Client: Which surface of this target does the nanobody cover? The target is an archaeal winged helix-turn-helix domain, a fold best known from DNA-binding proteins. Numbering runs straight along each chain, not by an antibody scheme.
Target: MPIRKNTLGKDLEVALQVFDSRKKGEEVYFSKLVKILDGRISRNRISQALDRLFDDGILTAEFKKINNKWARVYTVAGEAEVLLEDIYNQVSKD
Starting nanobody: QVQLVESGGGLVQAGGSLRLSCGASGTSFSIYITGWYRQASGKQRELVASIFSSGSTFYADSVKGRFTISRDNAKNTVYLQMNSLKPEDTAVYYCKAAIRRRKPSSFYWGQGTQVTVSS

Predicted structure:
């Protein structure tokens, strides 16, 4: 049985997922994050993390039409991008 | 304009401890989200630790278990407690922080403080 060696706080894990998905050119909206993080972070915790990250100025958001439905699409705020990129790069190294 | 000021660096024997502080100057701006970085001579700058408004923290593997980042909102100060210091921890340490005001936050850099760990 694998033992998890590193754990991130929920807010940080959500922020890094937004950064990673945007780096891959993907639109990031709530229901997509719920699907990506299924089994790791609950729907309610993802919603709370997104709210805190938006209020903190780490994420910004805009409404866009995704598959003919309006969705709030999240991105890393430009001012926070360097911090999150540095964290992302450190987490990716072994 | 807001400026971040690091303090607490110095010379210490291996196995010793230091506490770095990062504070905002200028006015009533609150330090909000902080990343501590270090740069050893001849190496690239690396992120050491960060703390978010939620209290979530991140630590580089090289310092996990030895370093602790914390925030004192009353003093508007972020600390990096460095225990069990090793010669490899020798570097200039500087903070990067978001400063909250009524408008959207911006990130600022400190000027750095030298930490030297002798064997």

Consultant: It covers a greasy strip edged with acids. On the target, L12, I58, A80, L83, L84, I87 and V91 supply the oily part, while D11, D56, E79, D86 and D94 surround it. In the starting design, the binder's F52 and F58 (CDR2) lie along L84, I87 and V91, I33 (CDR1) touches I58, and F107 (CDR3) covers A80 and L83. Y37 hydrogen-bonds to D86, and R100 forms a salt bridge with D56. The structures are modelled, and every verdict on binding is likewise computed from a predicted interface, not measured.

Client: The first design changes two CDR2 aromatics, F52→L + F58→Y. How does it fare?

Consultant: It is more likely to bind than the starting design, by the model, so both substitutions carry forward into the reference. L52 trades L84 and I87 for D11 and I58, keeping L12. Y58 stays on I87, Q90 and V91 and adds L8. Tyrosine probably suits this mixed patch because it is both aromatic and polar, but the pair's effects can't be separated.

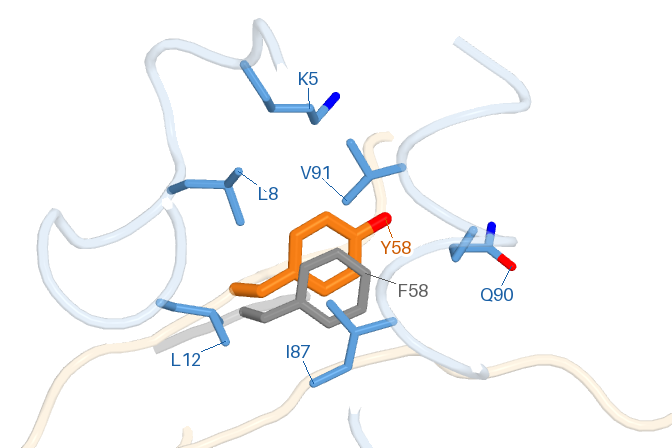
F58→Y, with the old side chain gray, the new one orange, and target residues including L8, I87, Q90 and V91 blue. Only one of the repeated predictions is pictured each time, with dashes for its possible hydrogen bonds; the discussion ignores those that don't recur across predictions.

Client: Next, Y59→Q in CDR2 + A97→L in CDR3. Y59 sits near T7 of the target, and A97 near L83.

Consultant: Predicted affinity is about the same, so the reference stands. Q59 gains a hydrogen bond from its backbone to T7, where Y59 only grazes that residue. L97 finds no lasting contact, although A97 at least brushes L83. Both positions seem to lie at the margin of the interface.

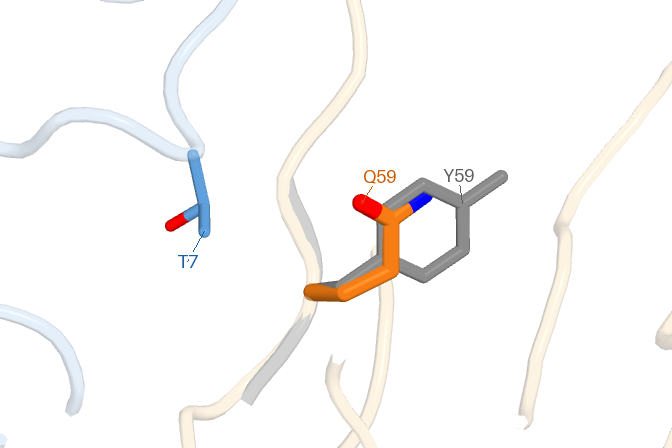
Y59→Q beside target residue T7.

Client: What about Y32→H in CDR1 + A98→N in CDR3?

Consultant: This design is predicted to bind far worse, and the reference is kept. Y32 covers I58, E79 and A80 and hydrogen-bonds to E79; H32 has only a slight touch on D56. N98 gains a hydrogen bond to the backbone of D56, yet K96 loses its salt bridge with D86. The likeliest cost is the lost cover over I58 and A80, though the two substitutions arrive together.

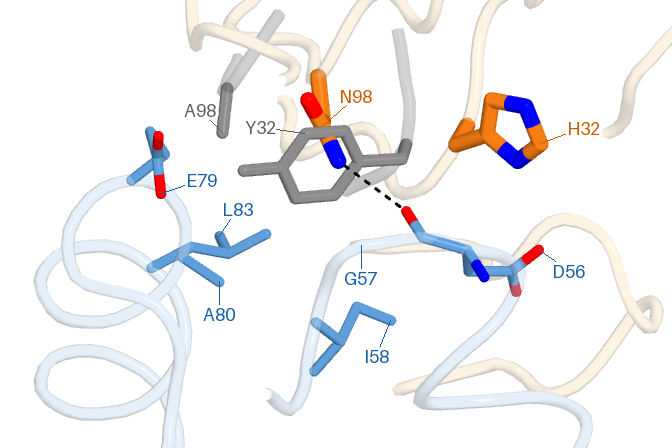
Y32→H and A98→N near target residues D56, I58, E79, A80 and L83.

Client: Then Y58→S + R100→S, which puts a small polar side chain in both CDR2 and CDR3.

Consultant: By the model, it is less likely to bind than the reference, which stays. Y58 rests firmly on L8, I87, Q90 and V91, while S58 merely skims them. R100 gives up a hydrogen bond to the backbone of D56, and S100 puts nothing in its place. Serine is probably too small to fill the space at 58.

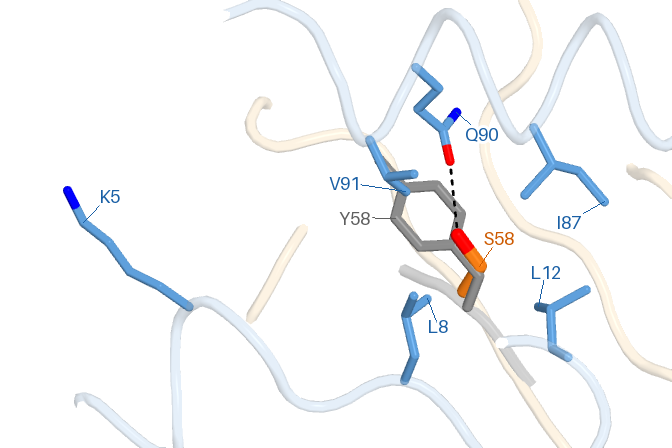
Y58→S over target residues L8, L12, I87, Q90 and V91.

Client: I33→F + Y58→F keeps both positions greasy. Does the tyrosine's hydroxyl matter?

Consultant: Not visibly: the predicted affinity is roughly unchanged, and the reference remains. F58 still lies on I87, Q90 and V91, losing only L8. F33 reaches more of the target than I33 does, adding L12, I58 and I87, but K96 loses its salt bridge with D86. An aromatic ring may be what counts most at 58, unless F33 is masking a loss.

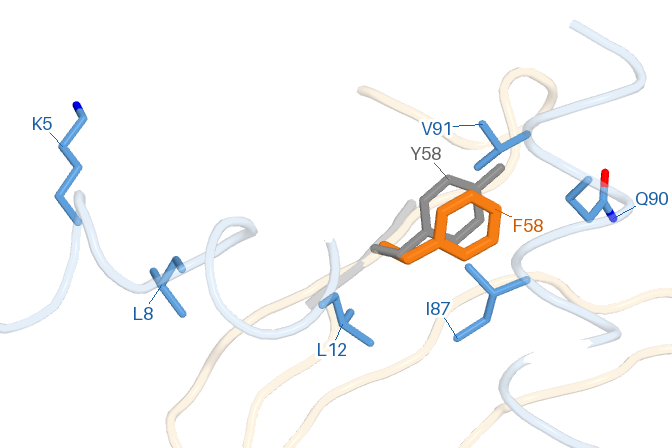
Y58→F over target residues L8, I87, Q90 and V91.

Client: With acids so close, does a positive charge in CDR1 help? The design is Y32→R + I33→F.

Consultant: It is predicted to bind worse, so neither substitution is kept. R32 does form a salt bridge with D56, but it gives up Y32's contacts with I58, E79 and A80. F33 swaps A80 for I58 and I87, and K96 again loses D86. One new charge pair apparently doesn't repay the lost greasy contact.

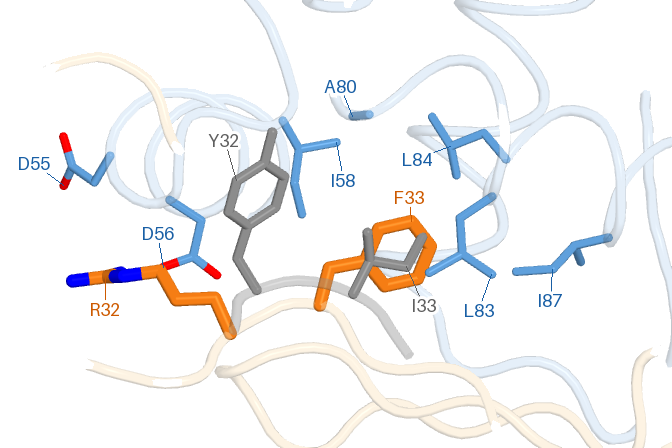
Y32→R and I33→F near target residues D56, I58, A80, L83, L84 and I87.

Client: Y58→L + F107→Y removes a ring's polar group in one loop and adds one in the other.

Consultant: Predicted affinity is lower, and the reference is unchanged. L58 keeps Q90 and V91 but loses L8 and I87. Y107 holds V82 and adds L83, so the visible loss is in CDR2, where S56 also leaves D11. Leucine probably covers less of the patch than an aromatic ring does.

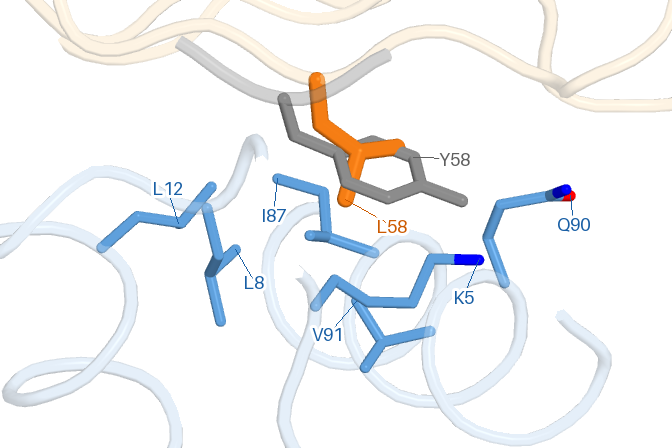
Y58→L over target residues L8, I87, Q90 and V91.

Client: Now a triple: T57→P in CDR2, with A97→S + F107→L in CDR3.

Consultant: The model favors this one over the reference, and all three substitutions carry forward. P57 keeps the backbone-to-backbone hydrogen bond with G9 that T57 makes. S97 grazes L83 much as A97 does, and L107 touches L83 as well as V82. S56 also gains a hydrogen bond to the backbone of D11. Leucine suits the greasy V82 and L83, but the contacts don't show which substitution matters most.

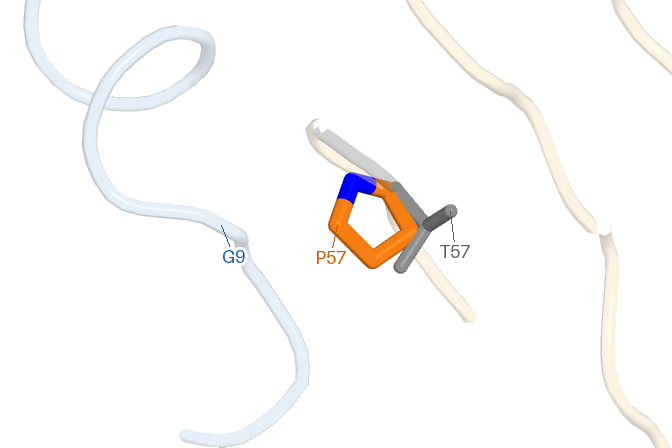
T57→P beside target residue G9.

Client: From that reference, L52→F + L107→Y restores a ring at 52 and puts one at 107.

Consultant: It is far less likely to bind, by the model, so L52 and L107 stay. F52 keeps L12 but exchanges D11 and I58 for L53 and L84, and Y107 gives up L83 for E79. S56 loses its contacts with D11 and L12. The larger ring at 52 may crowd its neighbors, though Y107 could share the blame.

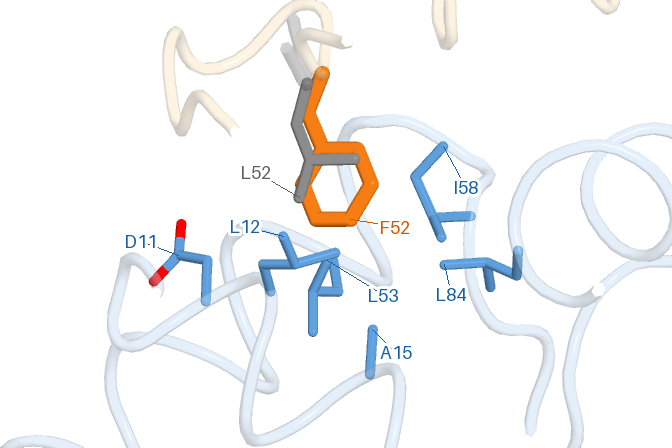
L52→F near target residues D11, L12, L53, I58 and L84.

Client: S53→T + R100→N is milder. Both residues sit near D56.

Consultant: Predicted binding barely moves, and the reference stands. T53 rests against D56 but lacks the hydrogen bond that S53 makes, and N100 loses R100's hydrogen bond to the backbone of D56. These polar contacts may contribute little in this setting.

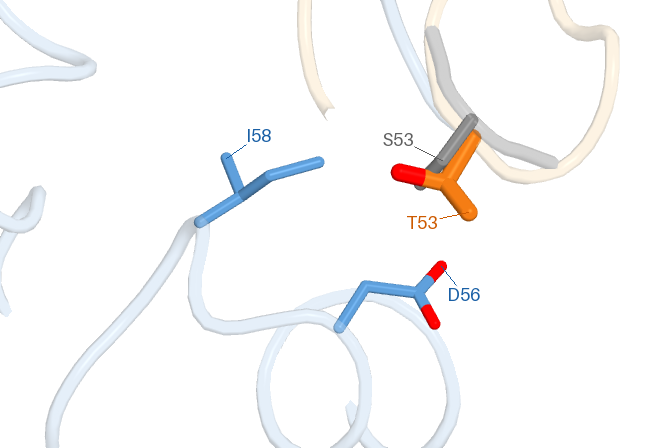
S53→T near target residues D56 and I58.

Client: Y32→K + L52→R places two positive charges close to D11 and D56.

Consultant: The prediction is far worse, and the reference is retained. Y32 and L52 both rest on I58 in the reference, and L52 also covers L12. With the charges in, the model can't place either side chain reliably. Long charged groups probably pay too much to sit against that greasy surface, even with acids nearby.

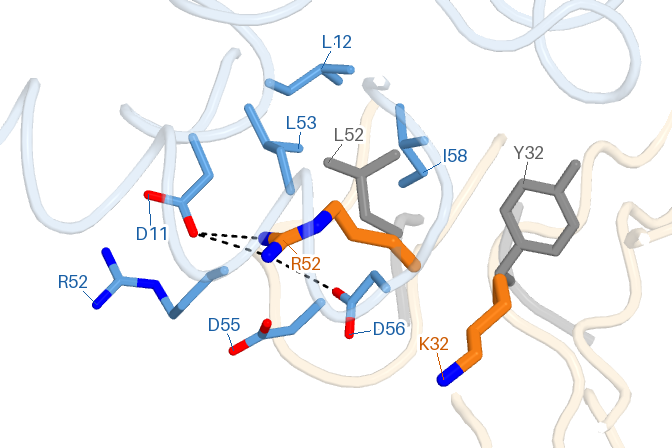
Y32→K and L52→R near target residues D11, L12, D55, D56 and I58.

Client: And a negative charge in CDR2, Y58→D, together with S106→N in CDR3?

Consultant: That design is predicted to bind much worse, leaving the reference in place. Y58 lies on L8, I87, Q90 and V91 and hydrogen-bonds to D94. D58 instead pairs with K5 and touches L8 and L12. S56 and P57 also lose their ties to D11 and G9, while N106 gives up a slight touch on E79. A small charged side chain is a poor match for the patch Y58 covers.

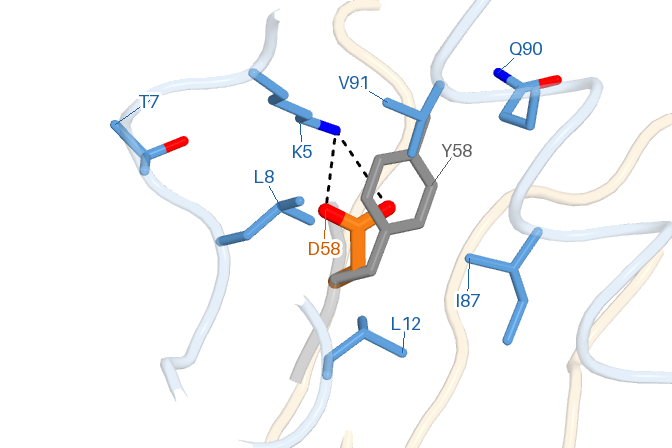
Y58→D near target residues K5, L8, L12, I87, Q90 and V91.

Client: I33→Y + S50→W adds bulk at the center, in CDR1 and CDR2.

Consultant: Predicted affinity drops, so I33 and S50 remain in the reference. Y33 holds L83 but swaps A80 and L84 for D56 and I58. W50 keeps I87 and adds L83. Several polar contacts to D55 and D56 appear, yet K96 loses D86 and S56 loses D11. Extra bulk may simply fit badly here.

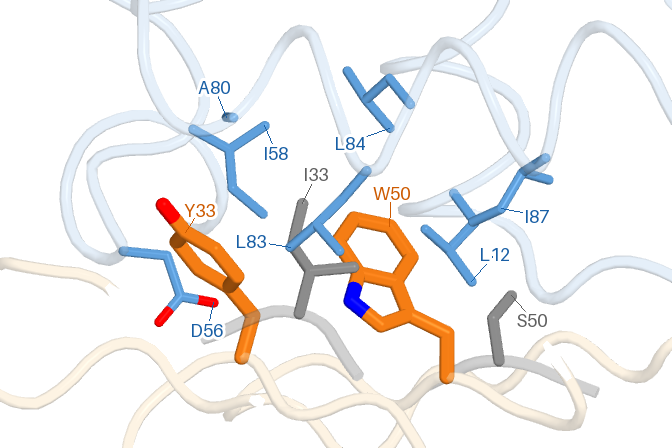
I33→Y and S50→W near target residues D56, I58, A80, L83, L84 and I87.

Client: Y32→L + S106→D gives CDR1 a smaller greasy side chain and CDR3 an acid.

Consultant: It is predicted to bind better, and both substitutions join the reference. L32 stays on I58 and E79 and adds G57, though it loses A80 and the hydrogen bond to E79. D106 has no lasting contact, so the model's contacts don't explain its part. Leucine's greasy character plausibly suits I58.

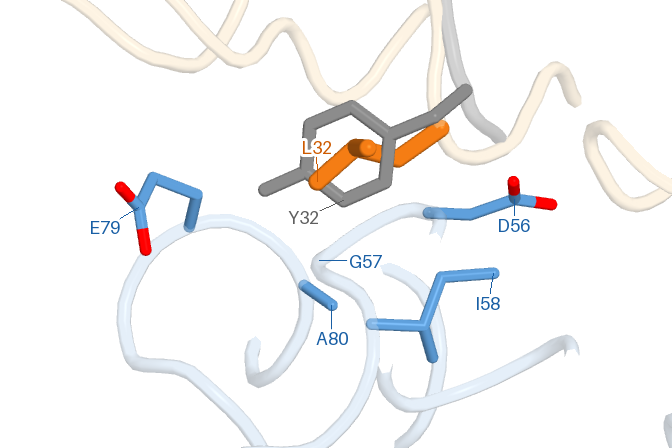
Y32→L near target residues G57, I58, E79 and A80.

Client: From there, L32→F + I33→L + R100→Y. In the reference, R100 now forms a salt bridge with E79.

Consultant: By the model, this is far less likely to bind, and the reference holds. F32 keeps I58 but loses G57 and E79; L33 keeps L83 and L84 but loses A80. Y100 makes no lasting contact, so the salt bridge disappears. That lost charge pair may matter, but three substitutions move at once.

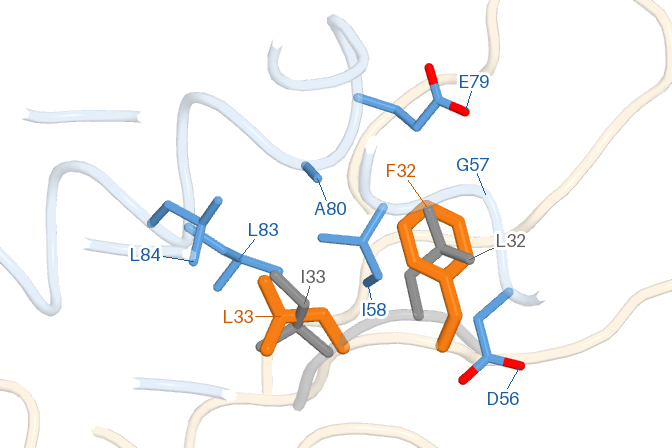
L32→F and I33→L near target residues G57, I58, E79, A80, L83 and L84.

Client: I33→E + S53→G + R100→Y?

Consultant: Predicted binding is far worse again, with no change to the reference. I33 rests on A80, L83 and L84, S53 hydrogen-bonds to D56, and R100 pairs with E79. The model can't settle any of the three replacements. A negative charge at 33 faces a greasy surface ringed by acids, a likely penalty.

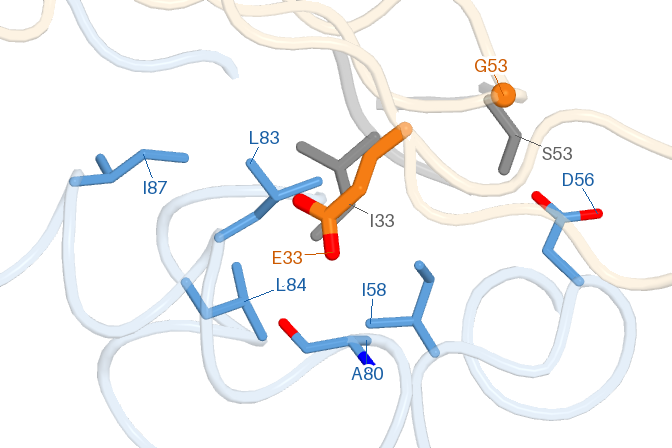
I33→E and S53→G near target residues D56, I58, A80, L83 and L84.

Client: P57→V + Y58→I, next to each other in CDR2?

Consultant: It is predicted to bind much worse, so P57 and Y58 stay. V57 loses the backbone tie to G9. I58 keeps L8 and V91 and gains L12, but loses I87, Q90 and the hydrogen bond to D94. Isoleucine is greasy but has no aromatic ring, which may be part of the problem.

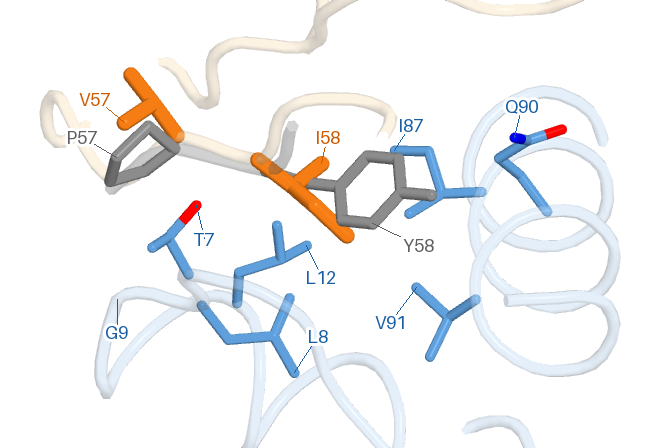
P57→V and Y58→I near target residues L8, G9, L12, I87, Q90 and V91.

Client: Y59→D in CDR2 + A98→F in CDR3?

Consultant: The model rates it more likely to bind than the reference, and both substitutions are adopted. D59 keeps one of Y59's two backbone hydrogen bonds with T7. F98 moves from L83 to E79 and A80, giving CDR3 a larger greasy contact. Y58 also gains a hydrogen bond to the backbone of Q90. F98 is the likelier contributor, but nothing isolates it.

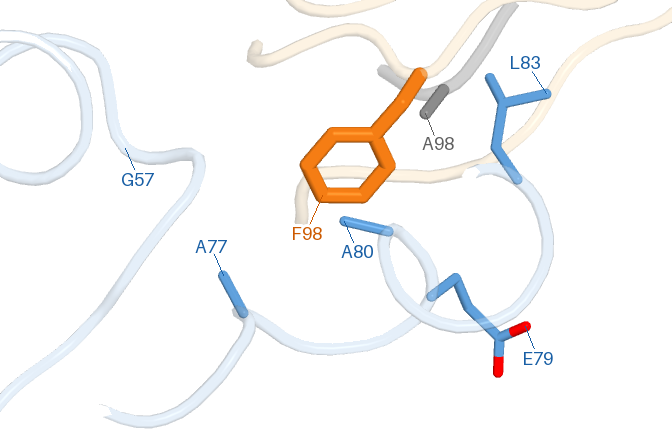
A98→F near target residues E79, A80 and L83.

Client: So which design stands as the best overall?

Consultant: This last one. It combines Y32→L, F52→L, T57→P, F58→Y, Y59→D, A97→S, A98→F, S106→D and F107→L, and is predicted to bind far better than the starting design.
Best design: QVQLVESGGGLVQAGGSLRLSCGASGTSFSILITGWYRQASGKQRELVASILSSGSPYDADSVKGRFTISRDNAKNTVYLQMNSLKPEDTAVYYCKSFIRRRKPSDLYWGQGTQVTVSS

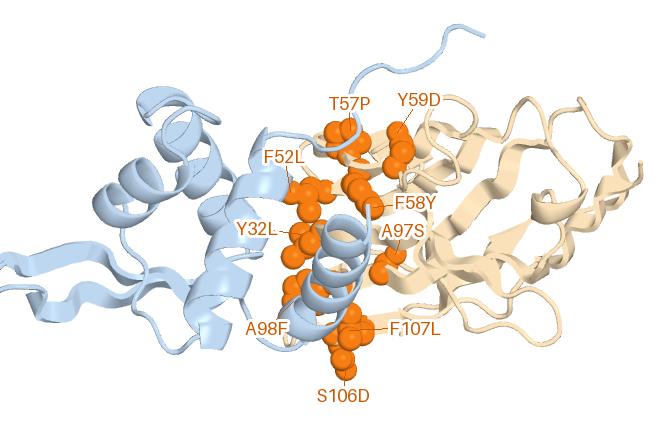
The whole complex, target pale blue and binder pale orange, with the side chains that differ from the start as orange spheres.

Client: What does this target want from a binder?

Consultant: The predictions favor greasy side chains of the right size at the center, with polar contacts around them. At 58, an aromatic ring looks best: tyrosine and phenylalanine hold up, while designs with serine, leucine, isoleucine or aspartate fall behind. Leucine is favored at 52, against L12 and D11, and at 32, against I58. Isoleucine at 33 is never improved on, though phenylalanine is tolerated once. In CDR3, leucine at 107 and phenylalanine at 98 accompany gains over E79, A80 and L83.

Around that center, P57 keeps a backbone tie to G9, S56 reaches D11, and Y37 and K96 engage D86. Arginine at 100 can reach the acids or nearby backbone, but its value is uncertain, since one design without it holds level.

What to avoid is charge at 32, 33, 52 or 58, even where an acid sits close by, and extra bulk at 52 or around 33 and 50. Aspartate at 59 and 106 appears in improved designs, so acids aren't excluded at the edge. Since every design changes at least two residues, these remain leanings rather than rules.